The binder covered a surface of inorganic pyrophosphatase made largely of loops, rich in acidic side chains and exposed backbone, and bordered by aromatic residues near the C-terminus.

Target sequence: MSKNRSHALVHPWHGPELTQNNYQSLCCYIEITPQDSVKFELDKDSGLLKVDRPQKFSNFCPCLYGLLPRTYCGDLSGKYSGEQSCKENISGDGDPLDICVLTEKNITHGNILLQARPIGGLRIIDSGEADDKIIAVLEDDLVFGGIQDISDCPGTVLDMIQHYFLTYKATPEHLMNAKPAKIEIVGIYGKREAEKVIDLAHQDYLNYFSE

Starting minibinder, 71 residues: GELRALMMGKLAIIAEESDTEREFKDRFKELMMEFRELAKESDDEEESKEIFDEMMAVRRKKGKELYKQNQ

The two are predicted to dock like this:
């Protein structure tokens, strides 16, 4: 008689449903919190969280950071980013779409699922690849939960997030010599554009994994 | 021409040598960065776009193959 139990862990990328209400809220898998001195990432093969690298220098992510299940930044994502940025030959980076989640609560570890409402995003091109960061607020958060669109988000919060992504790969030498890593934040967009970006990444996921 | 042959040749080698999707993705990124630098020196924007599209088609096809092999 088999003793095998259905104790298999749901793969965080492929298992959870992205949304049940047309992107009004999202299931998010969190890899990194502001307290992590190590950059963790999902291991695509095993579905377990693994060490990617220590955070560089003094950098800590200012928000909960992870990925959106059942998304993939592929051809649709890359093409759209290029069109919106007026740039040629922009590719998707081949990873799940990234999510930044704002909360006033002290969530101290990743490898968790949570529900968050998208409010906008950062259009980022990193070395010719679309690398957008969706920005969302933790559902029912007492401080951020009333924000419906990034235009209502405190500017200093947005500055912290942008600062992190512009600098987290840079060495002091890169910063001093004005030859930065090839990361560009092309713009900030609101909720409706974020929903479009998420939808394209979900379509990229279906296209890539359904055939 | 000459750029196309260089890029597609290197890509074919990377595709044959890579055993995992992760390895292929990483090596493809490096090759694409090399392509973008060389394309800046080229005045033929139409050829550069064609090469880019060809490289992306290979990434899509080979990436799917390696993903299935690792499942």
């Amino acid at each position: 008689m088999s003793k095998n139990r259905s104790h298999a862990l749901v793969h965080p990328w492929h298992g959870p449903e992205l949304t049940q209400n047309n992107y009004q809220s999202l299931c998010c898998y969190i890899e990194i919190t502001p307290q992590d001195s190590v950059k963790f990432e999902l291991d695509k093969d095993s579905g377990l969280l693994k060490v990617d690298r220590p955070q560089k220098f003094s950098n800590f992510c200012p928000c909960l950071y992870g990925l959106l299940p059942r998304t993939y930044c592929g051809d649709l994502s890359g093409k759209y980013s290029g069109e919106q940025s007026c740039k040629e030959n922009i590719s998707g980076d081949g990873d799940p779409l990234d999510i930044c989640v704002l909360t006033e609560k002290n969530i101290t570890h990743g490898n968790i699922l949570l529900q968050a409402r998208p409010i906008g995003g950062l259009r980022i091109i990193d070395s010719g690849e679309a690398d957008d960061k969706i920005i969302a607020v933790l559902e029912d958060d007492l401080v951020f939960g009333g924000i419906q669109d990034i235009s209502d988000c405190p500017g200093t919060v947005l500055d912290m997030i942008q600062h992190y992504f512009l600098t987290y790969k840079a060495t002091p030498e890169h910063l001093m010599n004005a030859k930065p890593a090839k990361i560009e934040i092309v713009g900030i967009y609101g909720k409706r554009e974020a929903e479009k970006v998420i939808d394209l990444a979900h379509q990229d996921y279906l296209n890539y994994f359904s055939e | 021409g000459e750029l196309r042959a260089l890029m597609m040749g290197k890509l074919a080698i990377i595709a044959e040598e890579s055993d995992t999707e992760r390895e292929f993705k990483d090596r493809f990124k490096e090759l694409m960065m090399e392509f973008r630098e060389l394309a800046k020196e080229s005045d033929d924007e139409e050829e550069s776009k064609e090469i880019f599209d060809e490289m992306m088609a290979v990434r899509r096809k080979k990436g799917k193959e390696l993903y299935k092999q690792n499942q």

All structures and outcomes described here were predicted by computation, and none was tested in the laboratory. The binder met the target through its second and third helices. Each design was made from the best one so far, called the reference, and compared with it.

The first design combined Arg22Gln and Lys29Tyr in helix 2, and its predicted binding was indistinguishable from that of the start. Gln22 gave up a salt bridge to target Glu41 but also removed a positive charge near target Lys50. Tyr29 still lay against target Glu129, without the lysine's salt bridge. Losses and gains may have cancelled, and neither replacement was kept.

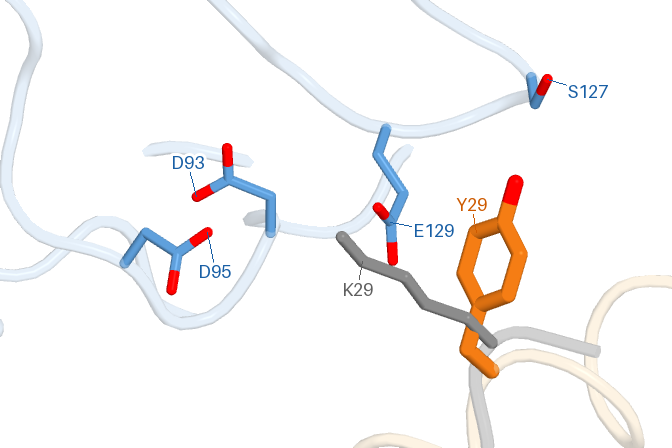
Lys29Tyr, with the old side chain in gray, the new one in orange, and target Asp93, Asp95, Ser127 and Glu129 in blue. Here and below, any dashes link polar atoms that lie close in one sampled model; only those that persist from model to model count as bonds in the text.

Lys29Arg amounted to a predicted upgrade in binding and became the reference. Arginine preserved the packing and salt bridge with target Glu129 and added a hydrogen bond to the backbone of target Asp93. Its broad guanidinium group probably served both partners at once.

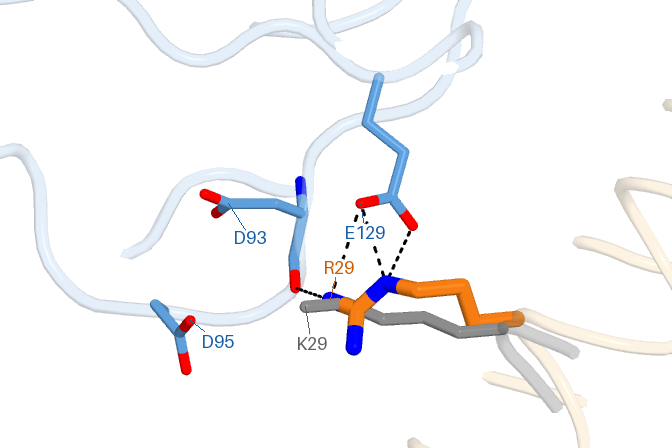
Lys29Arg beside target Asp93, Asp95 and Glu129.

The Lys68Arg design, altered in helix 3, was modelled to bind as well as the reference. Lysine had only grazed target Ser210 and Glu211, whereas arginine hydrogen-bonded to the Glu211 backbone. A bond to a potentially mobile chain end may be worth little, and the reference stood.

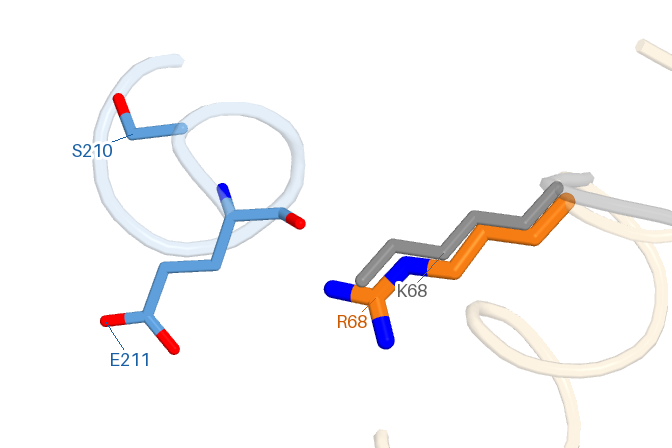
Lys68Arg beside target Ser210 and Glu211.

With Arg59Lys in helix 3, predicted binding was looser. Arginine had donated a hydrogen bond to the backbone of target Gly92, while lysine merely brushed Gly92 and Gly94. The shorter side chain apparently could not engage this loop in the same way.

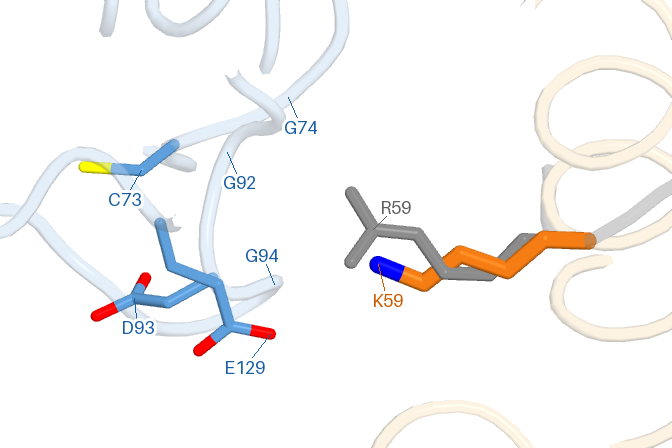
Arg59Lys among target Cys73, Gly74, Gly92, Asp93, Gly94 and Glu129.

Arg29Tyr was a large downgrade in computed binding. The binder could no longer be placed reliably on the target, so no new contacts could be assigned. Losing arginine's bonds to target Asp93 and Glu129 was a plausible cause, although tyrosine had been tolerated in the first design, where it replaced lysine and accompanied Gln22.

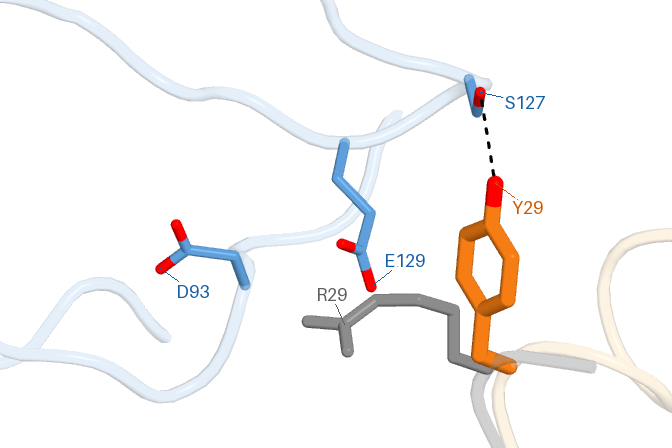
Arg29Tyr with target Asp93, Ser127 and Glu129.

The Glu45Lys design was predicted to be a better binder and became the reference. The glutamate, early in helix 3, had made no lasting target contact, and the lysine came just within reach of target Glu88. Reversing the charge near an acidic surface probably helped, since electrostatic attraction does not require close packing.

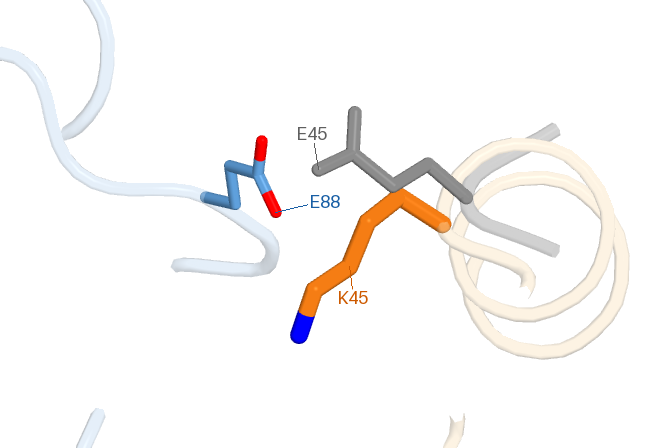
Glu45Lys near target Glu88.

Leu66Phe, in helix 3, gave much looser predicted binding. Neither side chain made steady contact with the target, so the interface did not explain the result. The larger ring may have disturbed the binder's own packing.

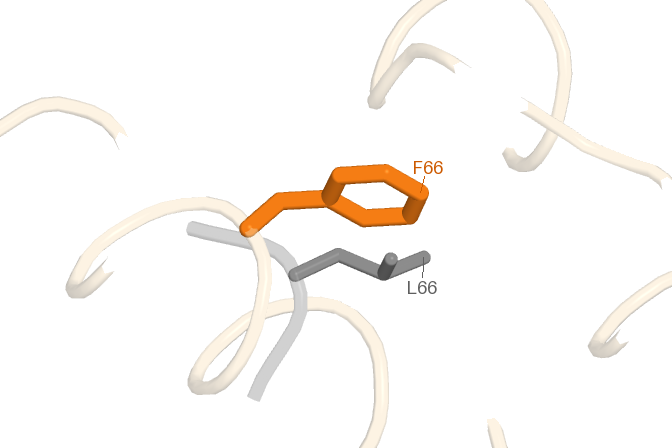
Leu66Phe, with no target residue close enough to be drawn.

Together, Asp43Gly and Lys68Arg ranked as an upgrade in modelled binding, and both were carried forward. Arg68 now formed a salt bridge with target Glu211. Binder position 43, in a loop, had no steady target contact before or after, but glycine removed a negative charge and may have eased the turn. This design alone could not apportion the gain.

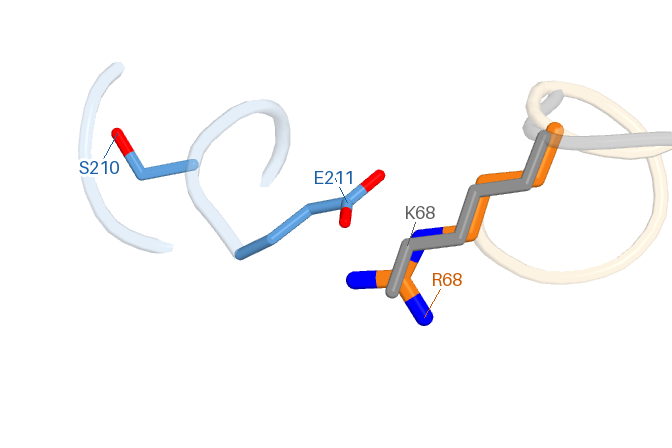
Lys68Arg with target Ser210 and Glu211.

The Glu21Asp design, with a shorter acid in helix 2, was expected to bind about as well as the reference and was not retained. Both side chains rested against target Tyr208 and hydrogen-bonded to it, which probably explained the tolerance. Nearby contacts shifted, with binder Arg59 exchanging target Gly92 for Tyr208.

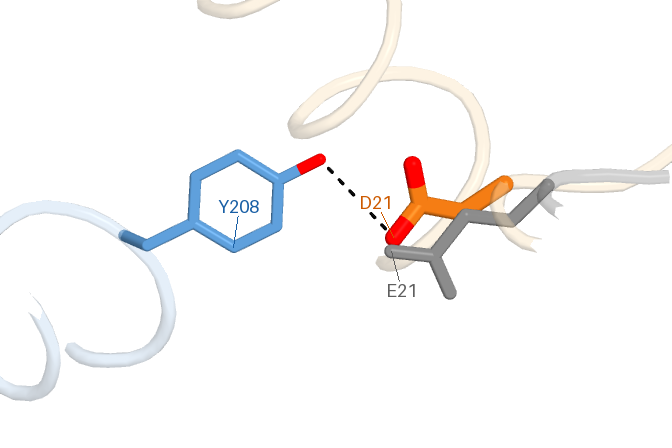
Glu21Asp beside target Tyr208.

Predicted binding was far looser with Met56Gln in helix 3. Methionine had packed against target Ser91, whereas glutamine hydrogen-bonded to target Asp75, and binder Arg68 lost its salt bridge. The new polar bond apparently did not repay the lost packing, perhaps because an amide is costly to remove from water.

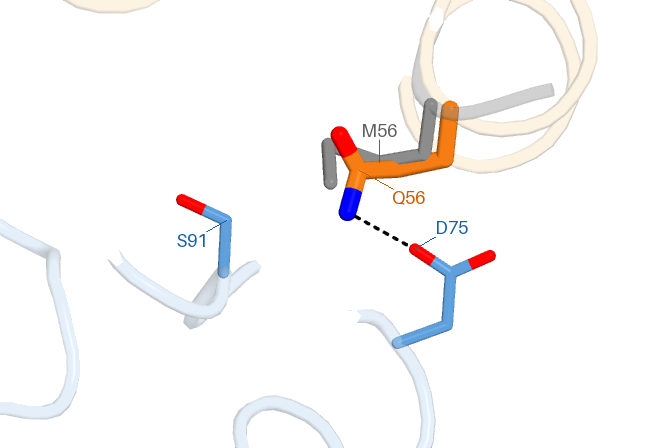
Met56Gln with target Asp75 and Ser91.

Arg29Ala represented a severe predicted downgrade. Alanine was too short to reach target Asp93 or Glu129, so the hydrogen bond, salt bridge and packing disappeared together. Contacts gained elsewhere, including a hydrogen bond from binder Tyr67 to target His14, evidently did not compensate.

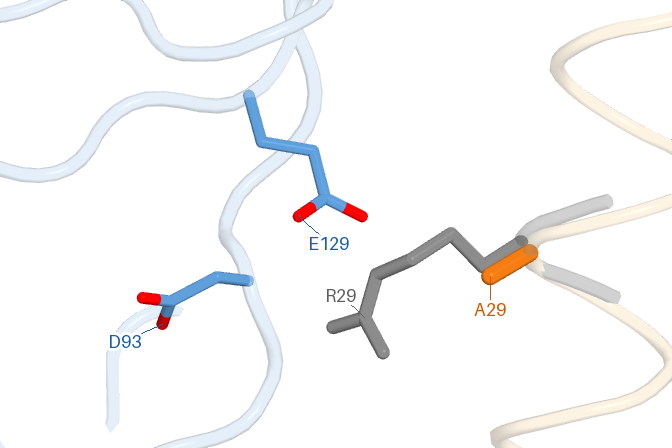
Arg29Ala with target Asp93 and Glu129.

The Arg22Ser design was computed to be a worse binder. In this reference, Arg22 formed a salt bridge with target Asp45 while lying near the like charge of target Lys50. Serine relieved that repulsion but offered Asp45 only a hydrogen bond, suggesting that the ion pair had been worth its cost.

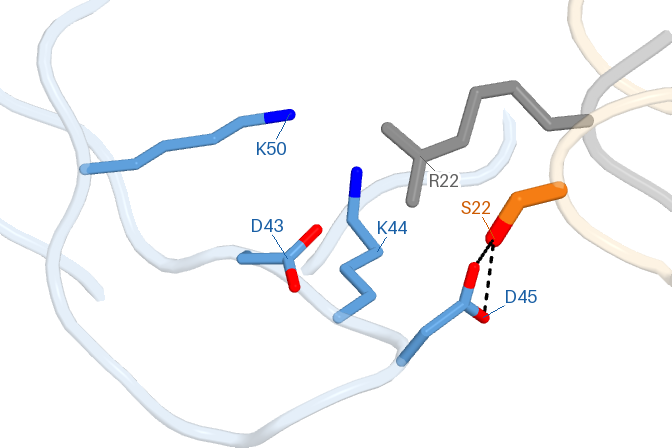
Arg22Ser near target Asp43, Lys44, Asp45 and Lys50.

Glu21Tyr loosened predicted binding greatly. Tyrosine left target Tyr208, settled against target Trp13 and Lys44, and made hydrogen bonds with target Asp45, Gly94 and Asp95. Meanwhile, binder Arg29 and Lys64 lost their bonds to the backbones of target Asp93 and Asn207, respectively. The bulky ring seemed to gain its contacts at the expense of the surrounding interface.

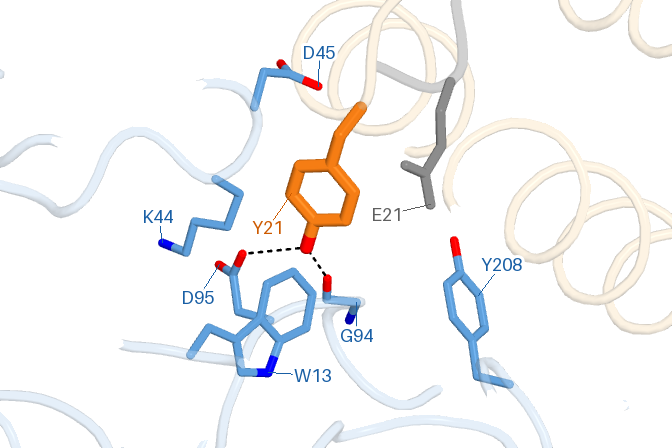
Glu21Tyr among target Trp13, Lys44, Asp45, Gly94, Asp95 and Tyr208.

Pairing Phe52Lys with Lys64Tyr in helix 3 brought a large downgrade in modelled binding, with no dependable arrangement of the complex. Phe52 had covered target Asn89, Ile90 and Ser91, while Lys64 had lain against target Tyr208 and hydrogen-bonded to it and to Asn207. Either a charge in place of the packed ring or a ring in place of the flexible lysine could have been responsible.

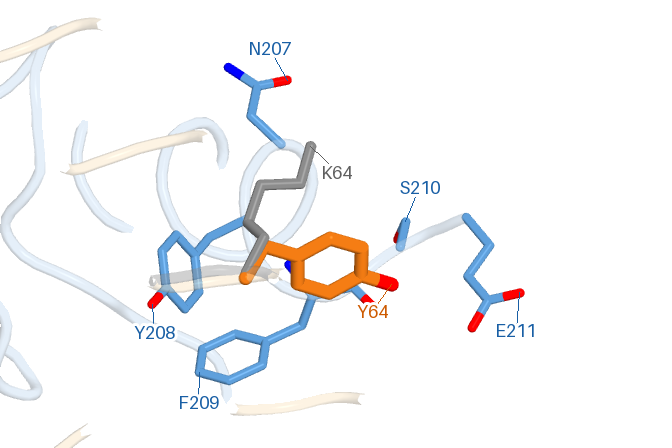
Lys64Tyr, laid onto the earlier design's pose, with target Asn207, Tyr208, Phe209, Ser210 and Glu211.

The reversion Arg68Lys gave a binder predicted to equal the reference, which kept its arginine. The salt bridge to target Glu211 gave way to glancing contacts with Ser210 and Glu211. That bridge therefore seemed dispensable, pointing to Asp43Gly as the likelier source of the earlier paired gain.

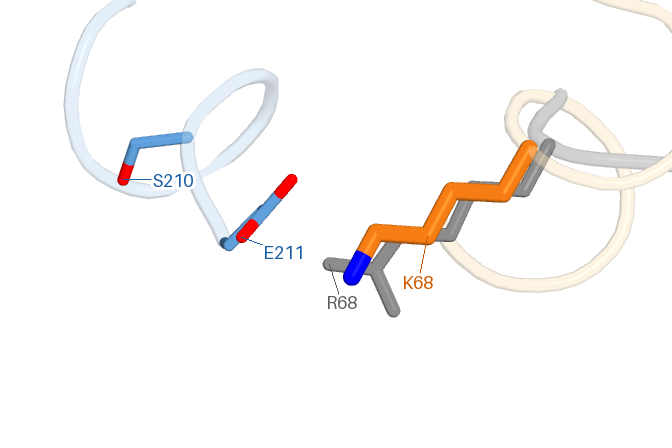
Arg68Lys beside target Ser210 and Glu211.

With Arg68Asn, binding was expected to be looser. The short, neutral asparagine lost the salt bridge and held no steady target contact. Since lysine had sufficed, a long, positive side chain near target Glu211 probably mattered more than one particular bond.

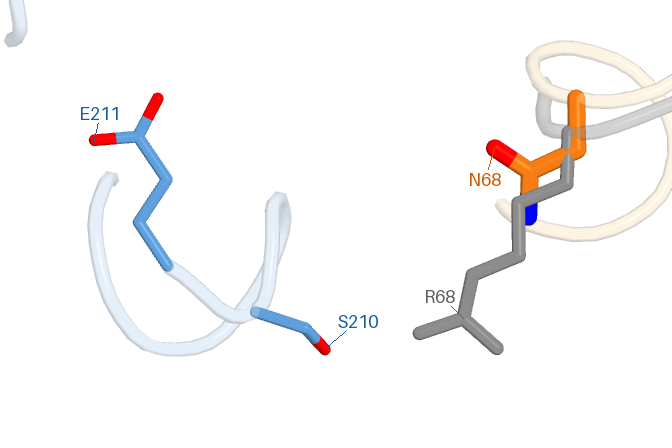
Arg68Asn beside target Ser210 and Glu211.

Arg29Lys with Met33Asp, both in helix 2, counted as a predicted downgrade. Lys29 kept the salt bridge to target Glu129 but lost the backbone bond to target Asp93. Met33 had no lasting target contact, and Asp33 only skimmed target Ser127. The earlier advantage of arginine over lysine could account for the decline, leaving the aspartate's contribution unresolved.

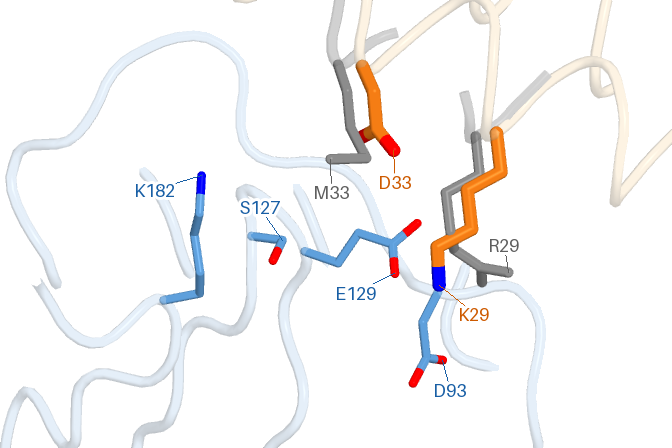
Arg29Lys and Met33Asp with target Asp93, Ser127, Glu129 and Lys182.

The Arg29Asp design was modelled as a much worse binder. Aspartate lost the arginine's contacts and placed a negative charge beside target Glu129, presumably turning attraction into repulsion. Binder Arg36 also lost its hydrogen bond to the backbone of target Ser127.

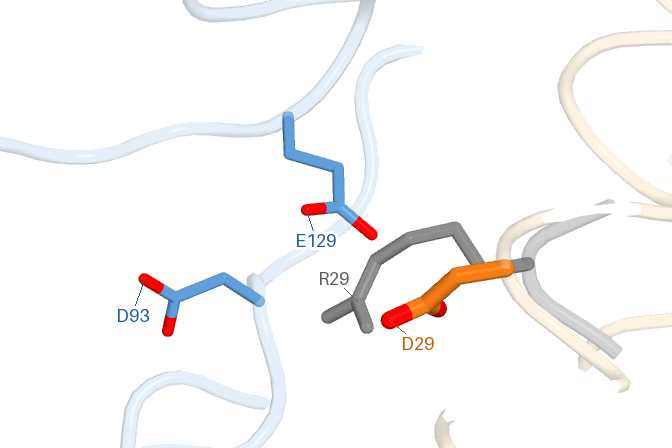
Arg29Asp with target Asp93 and Glu129.

The best design overall carried Lys29Arg, Asp43Gly, Glu45Lys and Lys68Arg. Its predicted binding was far better than that of the start, and its confidently modelled interface included a salt bridge from binder Lys45 to target Glu88.

Final sequence: GELRALMMGKLAIIAEESDTEREFKDRFRELMMEFRELAKESGDKEESKEIFDEMMAVRRKKGKELYRQNQ

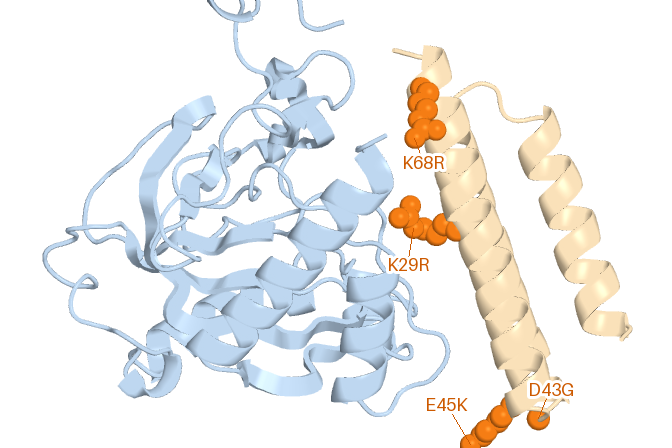
The final complex, with the target in pale blue, the binder in pale orange, and side chains that differ from the start as orange spheres.

Taken together, the predictions favored a binder that met this target's acidic side chains and exposed backbone with long, positive residues. The clearest preference was for arginine at binder position 29, spanning target Asp93 and Glu129. Arginine was also preferred at binder positions 22 and 59, lysine at 45, and either at 68, while glycine probably suited the loop at 43. Binder Arg36, Arg60 and Tyr67 contributed contacts but were never varied.

The predictions also favored a compact acid at binder position 21 against target Tyr208, and methionine at 56 against target Ser91. Binder Phe52 and Lys64 appeared worth keeping, although they were replaced only together. The changes to avoid were a small, acidic or aromatic residue at binder position 29, short neutral residues at 22 or 68, a polar amide at 56, and bulky rings at 21 or 66.